Designing a minibinder against a SleB domain protein

The target is a cell wall hydrolase SleB domain-containing protein from Gammaproteobacteria. Its site is mostly helical, with hydrophobic side chains alongside polar and charged ones.

Target sequence: MAKLLFVTLFAFSSGIQAAPMQKVATSKASDEDPSNLWRWLFHDVAQQSIALSNELHCLALNIYFEARSESAQGQYAVGHVVMNRVAHQGFPDTICAVVKQGGEKRLNRCQFSWWCDGRSDKPINRKAWLKSLARAFEVYLGQVKDPTYGALWYHADYVSPKWSKAFTVVTKIGQHLFYHKGKQPSLALNLNTGI

Starting binder, 87 residues: MLSEDQQALAYLRLFDDDEEFKKYRELMEARREGITKKMEEIGAEVEITYHKIEGVWLIILIVKVPKERRDEAKKILDDFIKEIDSA

The two are predicted to dock like this:
């Protein structure tokens, strides 16, 4: 718990720190791949690399489906909301868990609708997929600044979700409005927050 | 995890074609011991990993290095990539 808050603080200052790498379970990689010898020089790196691949996959899918038509800044923004949630105690502490949040019990409850919309989760646009992977890598490794100033919520500018009336707009990037929960959303029981 | 005295450098290469990836991987593997030794001489650690995600190959190279040796590690990394790209 406390180390998620620690990672949040250092992610903005270090530029390289990756929040989920510290949670990779330790186990030996297969002896059949010669590149695994170098992974065992970094005892946990083989497991960190597998966890990195899974986390990068989830982040890139979210950027692809949520922001593939946005500018680079819009893609970084959507990616950073995921990373900001990972670092926040009120959210799951892995990228994949954040991206799939709400769907683990019921698919129509997803925080990111593409995960639950019953459509294929395959990124068939090859150009957009390559860009989404590159953006996810840059965001995950802290190579770009968070253009949302720590935002935890966003929506497309052509919708008007009920929750947004209780939140504070931080910035608009492309077709997305980004928010902090800065206006006492818990007092917004009148807004049916449900906890 | 990085200590306060360390910095990481990262390199990503993407391939949408399996044969282009295989060729590049072979060039990297042939030179892996060389870059590992050069990095160790400056107190750095290097990891090269390969992943396939939704039909795209990723080559991820991470160097962990003492902060005061960052520019040396970057030159070693840049020269390594240049050598492979020109091979």
């Amino acid at each position: 718990m406390a180390k998620l808050l620690f990672v949040t603080l250092f992610a903005f200052s270090s530029g390289i720190q990756a929040a989920p790498m510290q949670k990779v379970a330790t186990s030996k990689a297969s002896d059949e791949d010669p590149s695994n010898l170098w992974r065992w020089l970094f005892h946990d790196v083989a497991q960190q690399s597998i966890a990195l691949s899974n986390e990068l996959h989830c982040l890139a899918l979210n950027i692809y489906f949520e922001a593939r038509s946005e500018s680079a800044q819009g893609q970084y923004a959507v990616g950073h909301v995921v990373m900001n949630r990972v670092a926040h105690q009120g959210f799951p502490d892995t990228i994949c868990a954040v991206v799939k949040q709400g769907g683990e019990k019921r698919l129509n409850r997803c925080q990111f609708s593409w995960w639950c919309d019953g459509r294929s989760d395959k990124p068939i646009n090859r150009k957009a997929w390559l860009k989404s992977l590159a953006r996810a890598f840059e965001v995950y490794l802290g190579q770009v600044k968070d253009p949302t100033y720590g935002a935890l919520w966003y929506h497309a500018d052509y919708v008007s979700p009920k929750w947004s009336k209780a939140f504070t707009v931080v910035t608009k990037i492309g077709q997305h409005l980004f928010y902090h929960k800065g206006k006492q959303p818990s007092l917004a029981l009148n807004l049916n927050t449900g906890i | 995890m990085l200590s306060e005295d360390q910095q990481a450098l990262a390199y990503l290469r993407l391939f949408d074609d399996d044969e282009e990836f295989k060729k590049y991987r072979e060039l990297m593997e042939a030179r892996r011991e060389g870059i590992t030794k050069k990095m160790e001489e400056i107190g750095a650690e290097v990891e090269i990993t390969y992943h396939k995600i939704e039909g795209v190959w990723l080559i991820i190279l991470i160097v962990k290095v003492p902060k005061e040796r960052r520019d040396e590690a970057k030159k070693i990394l840049d020269d390594f990539i240049k050598e492979i790209d020109s091979a």

The binder begins with its strands against target S49, S53, L130, L133 and F137, and a loop beside target H57, K122, R126 and W129. All structures and binding changes here are computed, with outcomes following a structure prediction model's assessment of each interface, and nothing is measured. Each round makes replacements in the binder and is compared with the best design so far.

Round 1 tries L14F/R32W/T36V, and the modelled interaction gets weaker. Binder L14 touches target L130, and the larger phenylalanine also reaches L133 and F137. However, the binder sits differently, its helix residue 36 loses target W38, and W32 finds no partner. A wider contact at one position need not improve the whole.

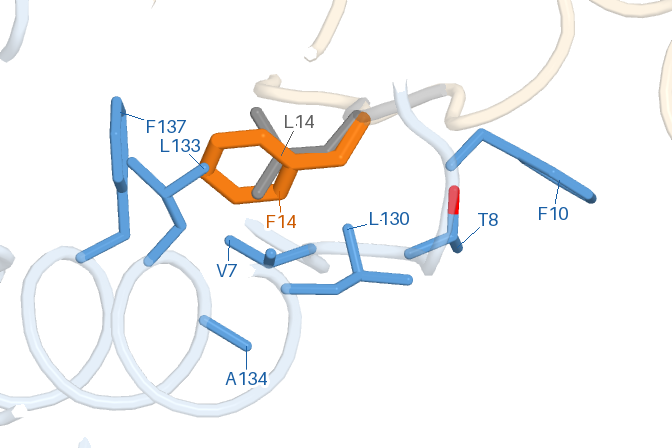
L14F near target L130, L133 and F137, with the old side chain gray, the new one orange and target residues blue. Only one of the repeated predictions is pictured each time, with dashes for its possible hydrogen bonds; the description keeps to bonds found in a majority of the models.

In round 2, L12R/H51F/I53Y is far less likely to bind, by the model, and no reliable pose emerges. Binder L12 had rested on target F137, H51 on S49 and S53, and I53 on S53, H57 and L133. A charge against the phenylalanine, or bulkier rings on the second strand, could spoil that fit.

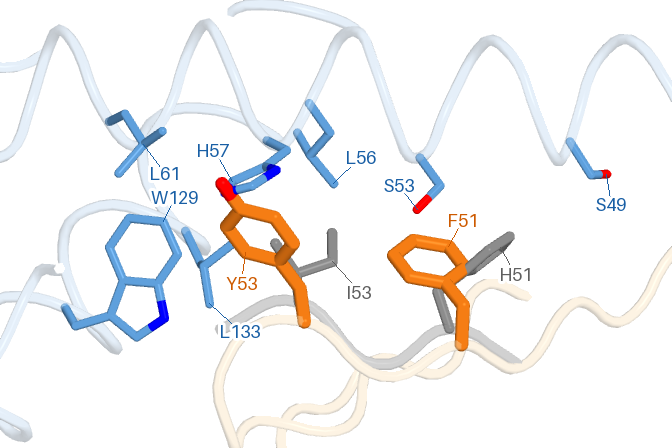
I53Y and H51F near target S49, S53, H57 and L133.

Round 3 brings D5N/Y11H/E40R, which is predicted to bind more tightly. Binder residue 5 stays out of contact, residue 11 still only grazes target F137, and residue 40 loses a faint touch on W38. These contacts do not explain the gain, though a shift in pose lets binder L14 reach target L133. All three replacements carry forward.

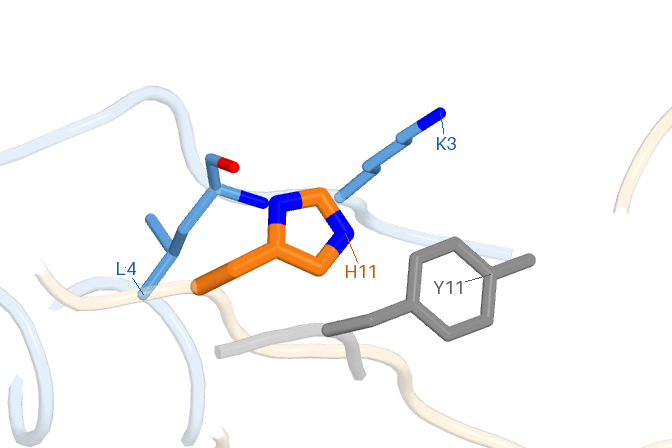
Y11H with target K3 and L4.

With Q7T/A10F/F15Y/D85Q in round 4, predicted binding weakens. On the binder's first strand, A10 touches target F137, whereas F10 adds L9, M21 and L141. Binder Y15 and Q85 also pick up target L4 and F6. These additions belong to a different pose, so they do not simply build on the old interface.

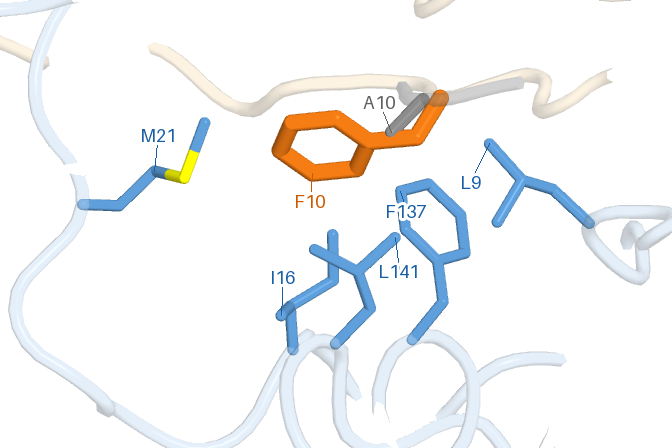
A10F among target L9, M21, F137 and L141.

Round 5 tests L12F/I48S/K52E, and the modelled interaction becomes much weaker, with the binder repositioned. Its F12 meets target F137 just as leucine did, and residues 48 and 52 make little or no contact. Serine may support the second strand less well than isoleucine, but the contacts leave the cause open.

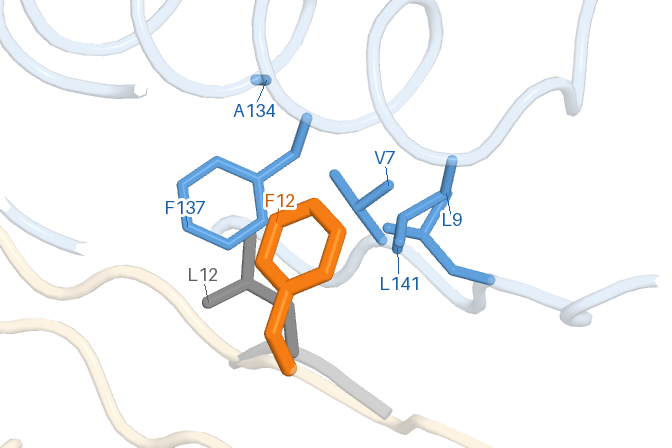
L12F near target A134, F137 and L141.

L2V/A10R/R40Y/L77I, in round 6, is predicted to bind more weakly. In a changed pose, binder Y40 gains target W38, but R10 gives up alanine's contact with F137 and only brushes V7, T8 and L52. A long, charged side chain may suit this hydrophobic patch poorly.

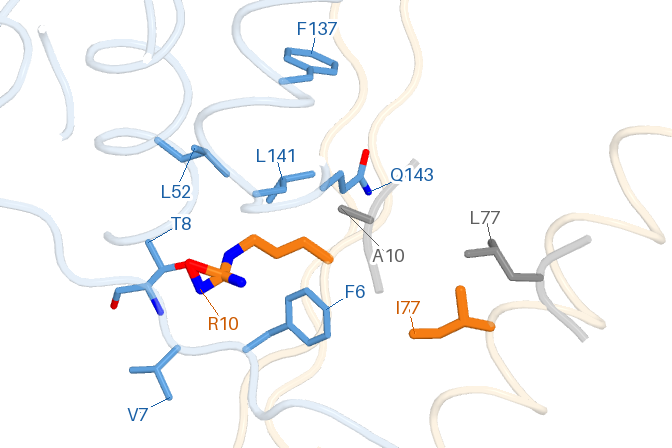
A10R and L77I with target V7, T8, L52 and F137.

Round 7 makes L12F/E54D/D78I, which is less likely to bind, by the model. Binder E54, in the loop, hydrogen bonds to target H57, forms a salt bridge with K122 and lies against H57, P123 and W129. The shorter aspartate keeps both polar links but no longer packs against H57. The pose changes, and new hydrophobic contacts, from binder F12 to target L52 and L141 and from binder I78 to target L9, bring no net benefit.

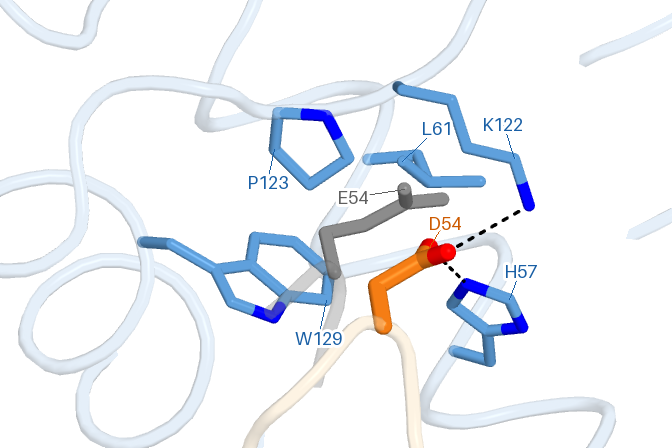
E54D beside target H57, K122, P123 and W129.

In round 8, L14H/E47D/E54K/I60Q makes the modelled interaction far weaker, leaving no dependable pose. Lysine puts a positive charge where glutamate paired with target K122. Binder positions 14 and 60 also turn polar where they covered target L130, L133 and F137. Any of these could contribute.

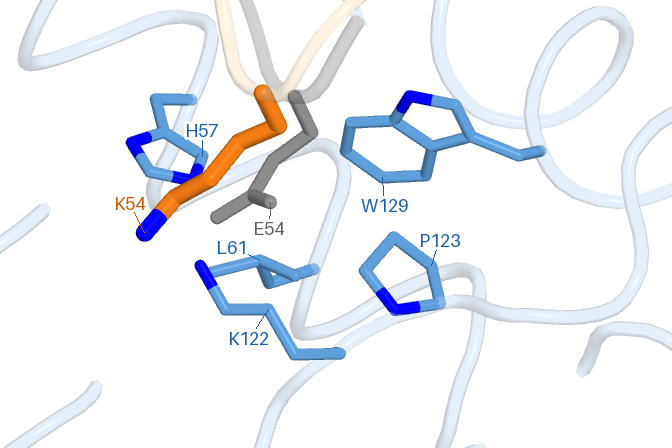
E54K beside target H57, K122 and W129.

L14Y/R32L/I60Y follows in round 9 and is predicted to bind much more weakly. The model cannot place it with confidence. Binder R32 had no steady contact, so a likelier cause is that the tyrosines fit poorly where L14 and I60 met the target's hydrophobic helix face.

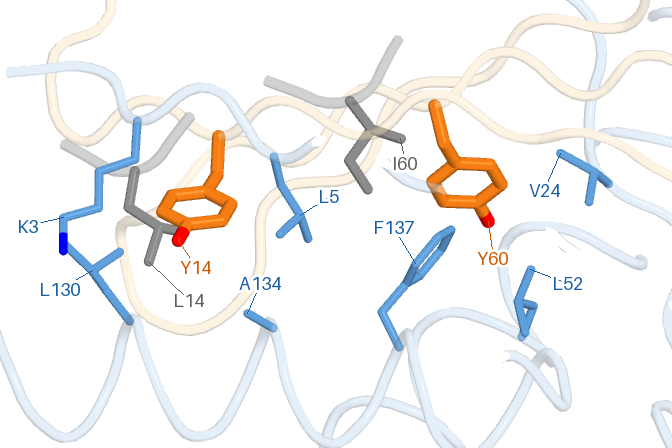
L14Y and I60Y near target L52, L130 and F137.

Round 10 introduces L2V/A10L/H51F/K74E, and predicted binding drops sharply. The binder adopts another pose, in which its L10 adds target L141 to F137, while F51 keeps S53 and trades S49 for L52 and L56. Histidine may suit the two serines better, which would also fit round 2, though neither round isolates it.

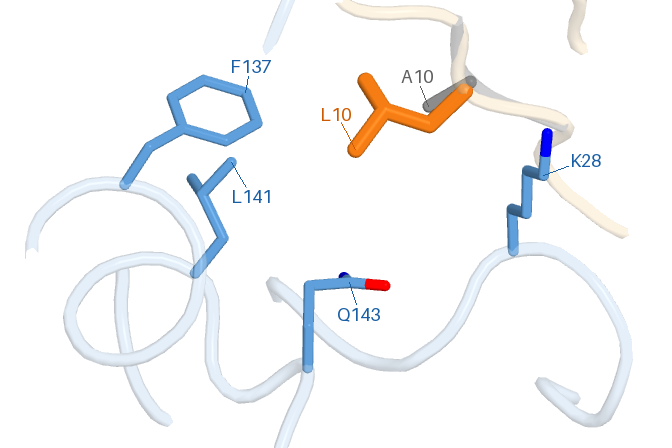
A10L near target F137, L141 and Q143.

For S3P/L9Y/R40E/E54D in round 11, the modelled interaction is much weaker and the pose differs. Binder D54 again keeps its bonds to target H57 and K122 while losing the packing on H57. The other three positions lack steady contacts before and after, so the size of the loss is unexplained.

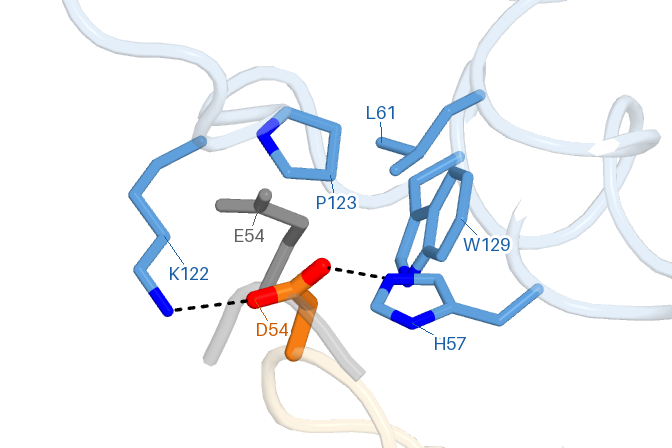
E54D with target H57, K122 and P123.

Round 12 combines L2S/E54D/K74E, which is predicted to bind more weakly, again in another pose. Binder residue 2 loses faint contacts with target L9 and A11, and D54 behaves as in round 11. Aspartate's recurrence in setbacks suggests that glutamate's extra length matters, although other replacements always accompany it.

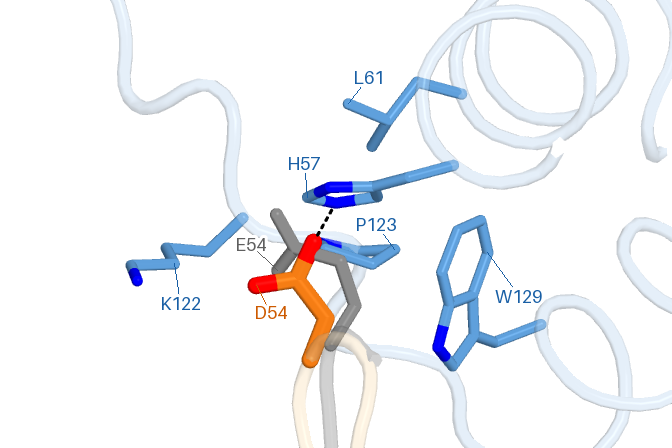
E54D near target H57, K122 and W129.

Round 13's L14K/R40E/I62F is far less likely to bind, by the model, and has no convincing pose. Of these binder positions, only 14 had steady contacts, with target L130 and L133. Placing a charge against those leucines is a plausible cost.

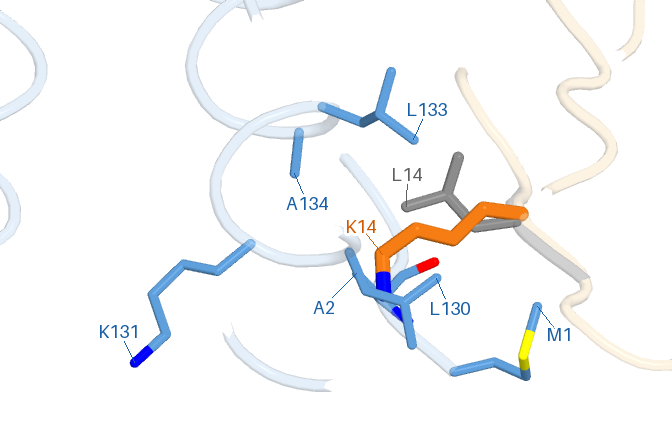
L14K near target L130, K131 and L133.

In round 14, Q6E/Q7E/L61R/I62F strengthens the modelled interaction. The pose shifts, and binder F62, on the third strand, rests on target L52, where isoleucine had no steady contact. The ring may extend the hydrophobic interface, but E6, E7 and R61 could help indirectly despite having no steady partners. I62F also appeared in round 13, so its company evidently matters. All four replacements carry forward.

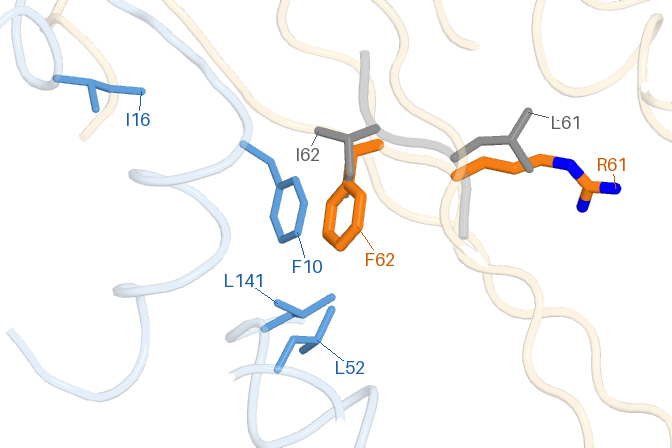
I62F and L61R with target F10, I16, L52 and L141.

Round 15 tries L2F/L14V/D16N/K64R, and predicted binding is much weaker. In a shifted pose, binder V14 still touches target L130, while residue 16 exchanges its contact with L130 for a hydrogen bond to R126. Binder F2 loses a faint touch on target T8, and R64 only grazes L41. Reduced cover over L130 may outweigh the new bond.

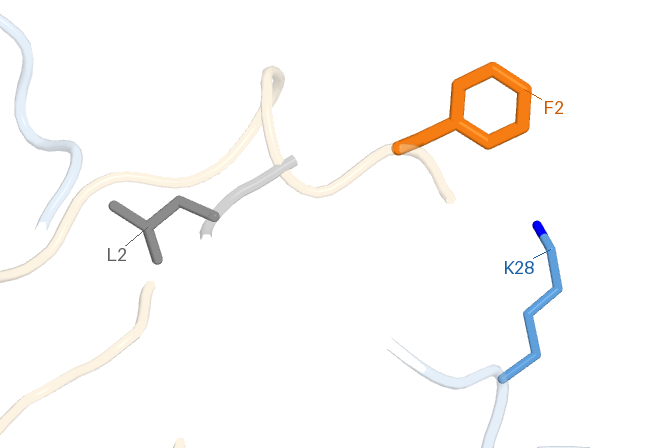
L2F with target K28.

E6L/D16F/E54T, in round 16, leaves the modelled interaction far weaker, with no trustworthy pose. Threonine is short and uncharged, so it cannot reproduce binder E54's salt bridge to target K122. D16F also puts a bulky ring near target L130, and the effects cannot be separated.

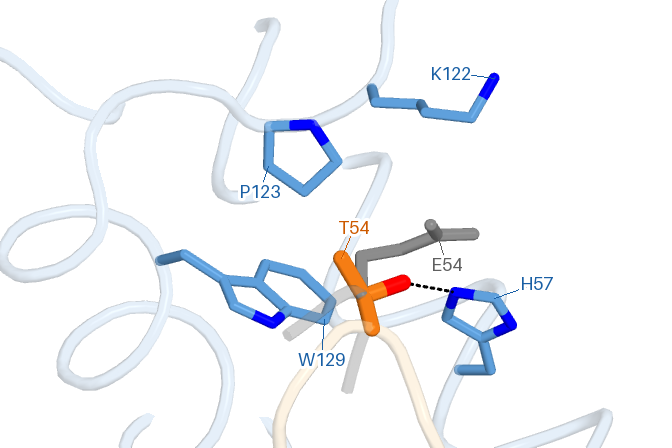
E54T beside target H57, K122, P123 and W129.

Round 17 tests D16G/E45D/E54F/K64R, which is much less likely to bind, by the model, and cannot be placed reliably. Phenylalanine at binder position 54 offers neither the hydrogen bond to target H57 nor the charge for K122. Glycine removes the side chain that touched target L130. Both losses may count.

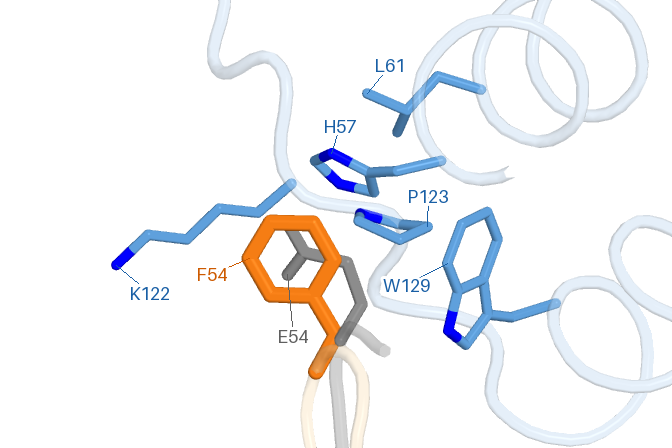
E54F beside target H57, K122, P123 and W129.

The best design overall comes from round 14 and carries D5N/Q6E/Q7E/Y11H/E40R/L61R/I62F. It has a confidently modelled interface and is predicted to bind far more tightly than the start.

Final binder: MLSENEEALAHLRLFDDDEEFKKYRELMEARREGITKKMREIGAEVEITYHKIEGVWLIIRFVKVPKERRDEAKKILDDFIKEIDSA

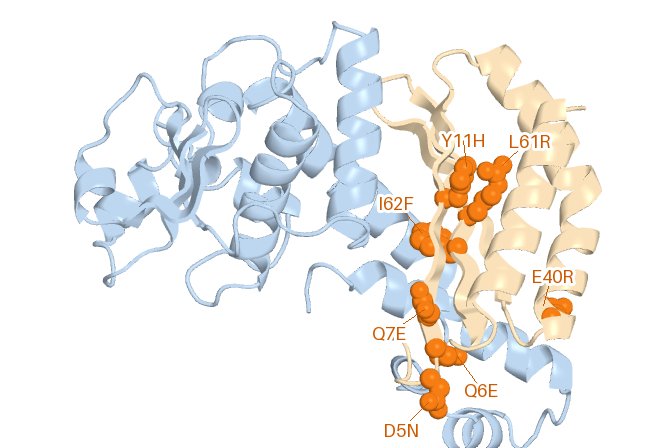
The final complex, with the target pale blue, the binder pale orange and side chains that differ from the start as orange spheres.

For this target, the predictions favor a hydrophobic strand surface next to a polar loop anchor, though no replacement is tested alone. The anchor is binder E54, whose long acidic side chain bonds to target H57 and K122 and lies against P123 and W129. The backbone of binder residues 53 to 55 adds hydrogen bonds to target R126 and W129.

On the strands, medium aliphatic side chains are favored: binder L12 and I60 on target F137, L14 and V56 on L130, and I53 and L58 on L133. Binder H51 sits over target S49 and S53, D16 touches L130, and the aromatic F62 reaches L52. Small alanines fit at binder positions 8 and 10, the first touching target V7 and the second bonding to Q143 through its backbone.

The predictions argue against shortening, neutralizing or reversing the acid at binder position 54, against charges or large rings at 10, 12 and 14, and against extra contacts that come with a wholly different pose.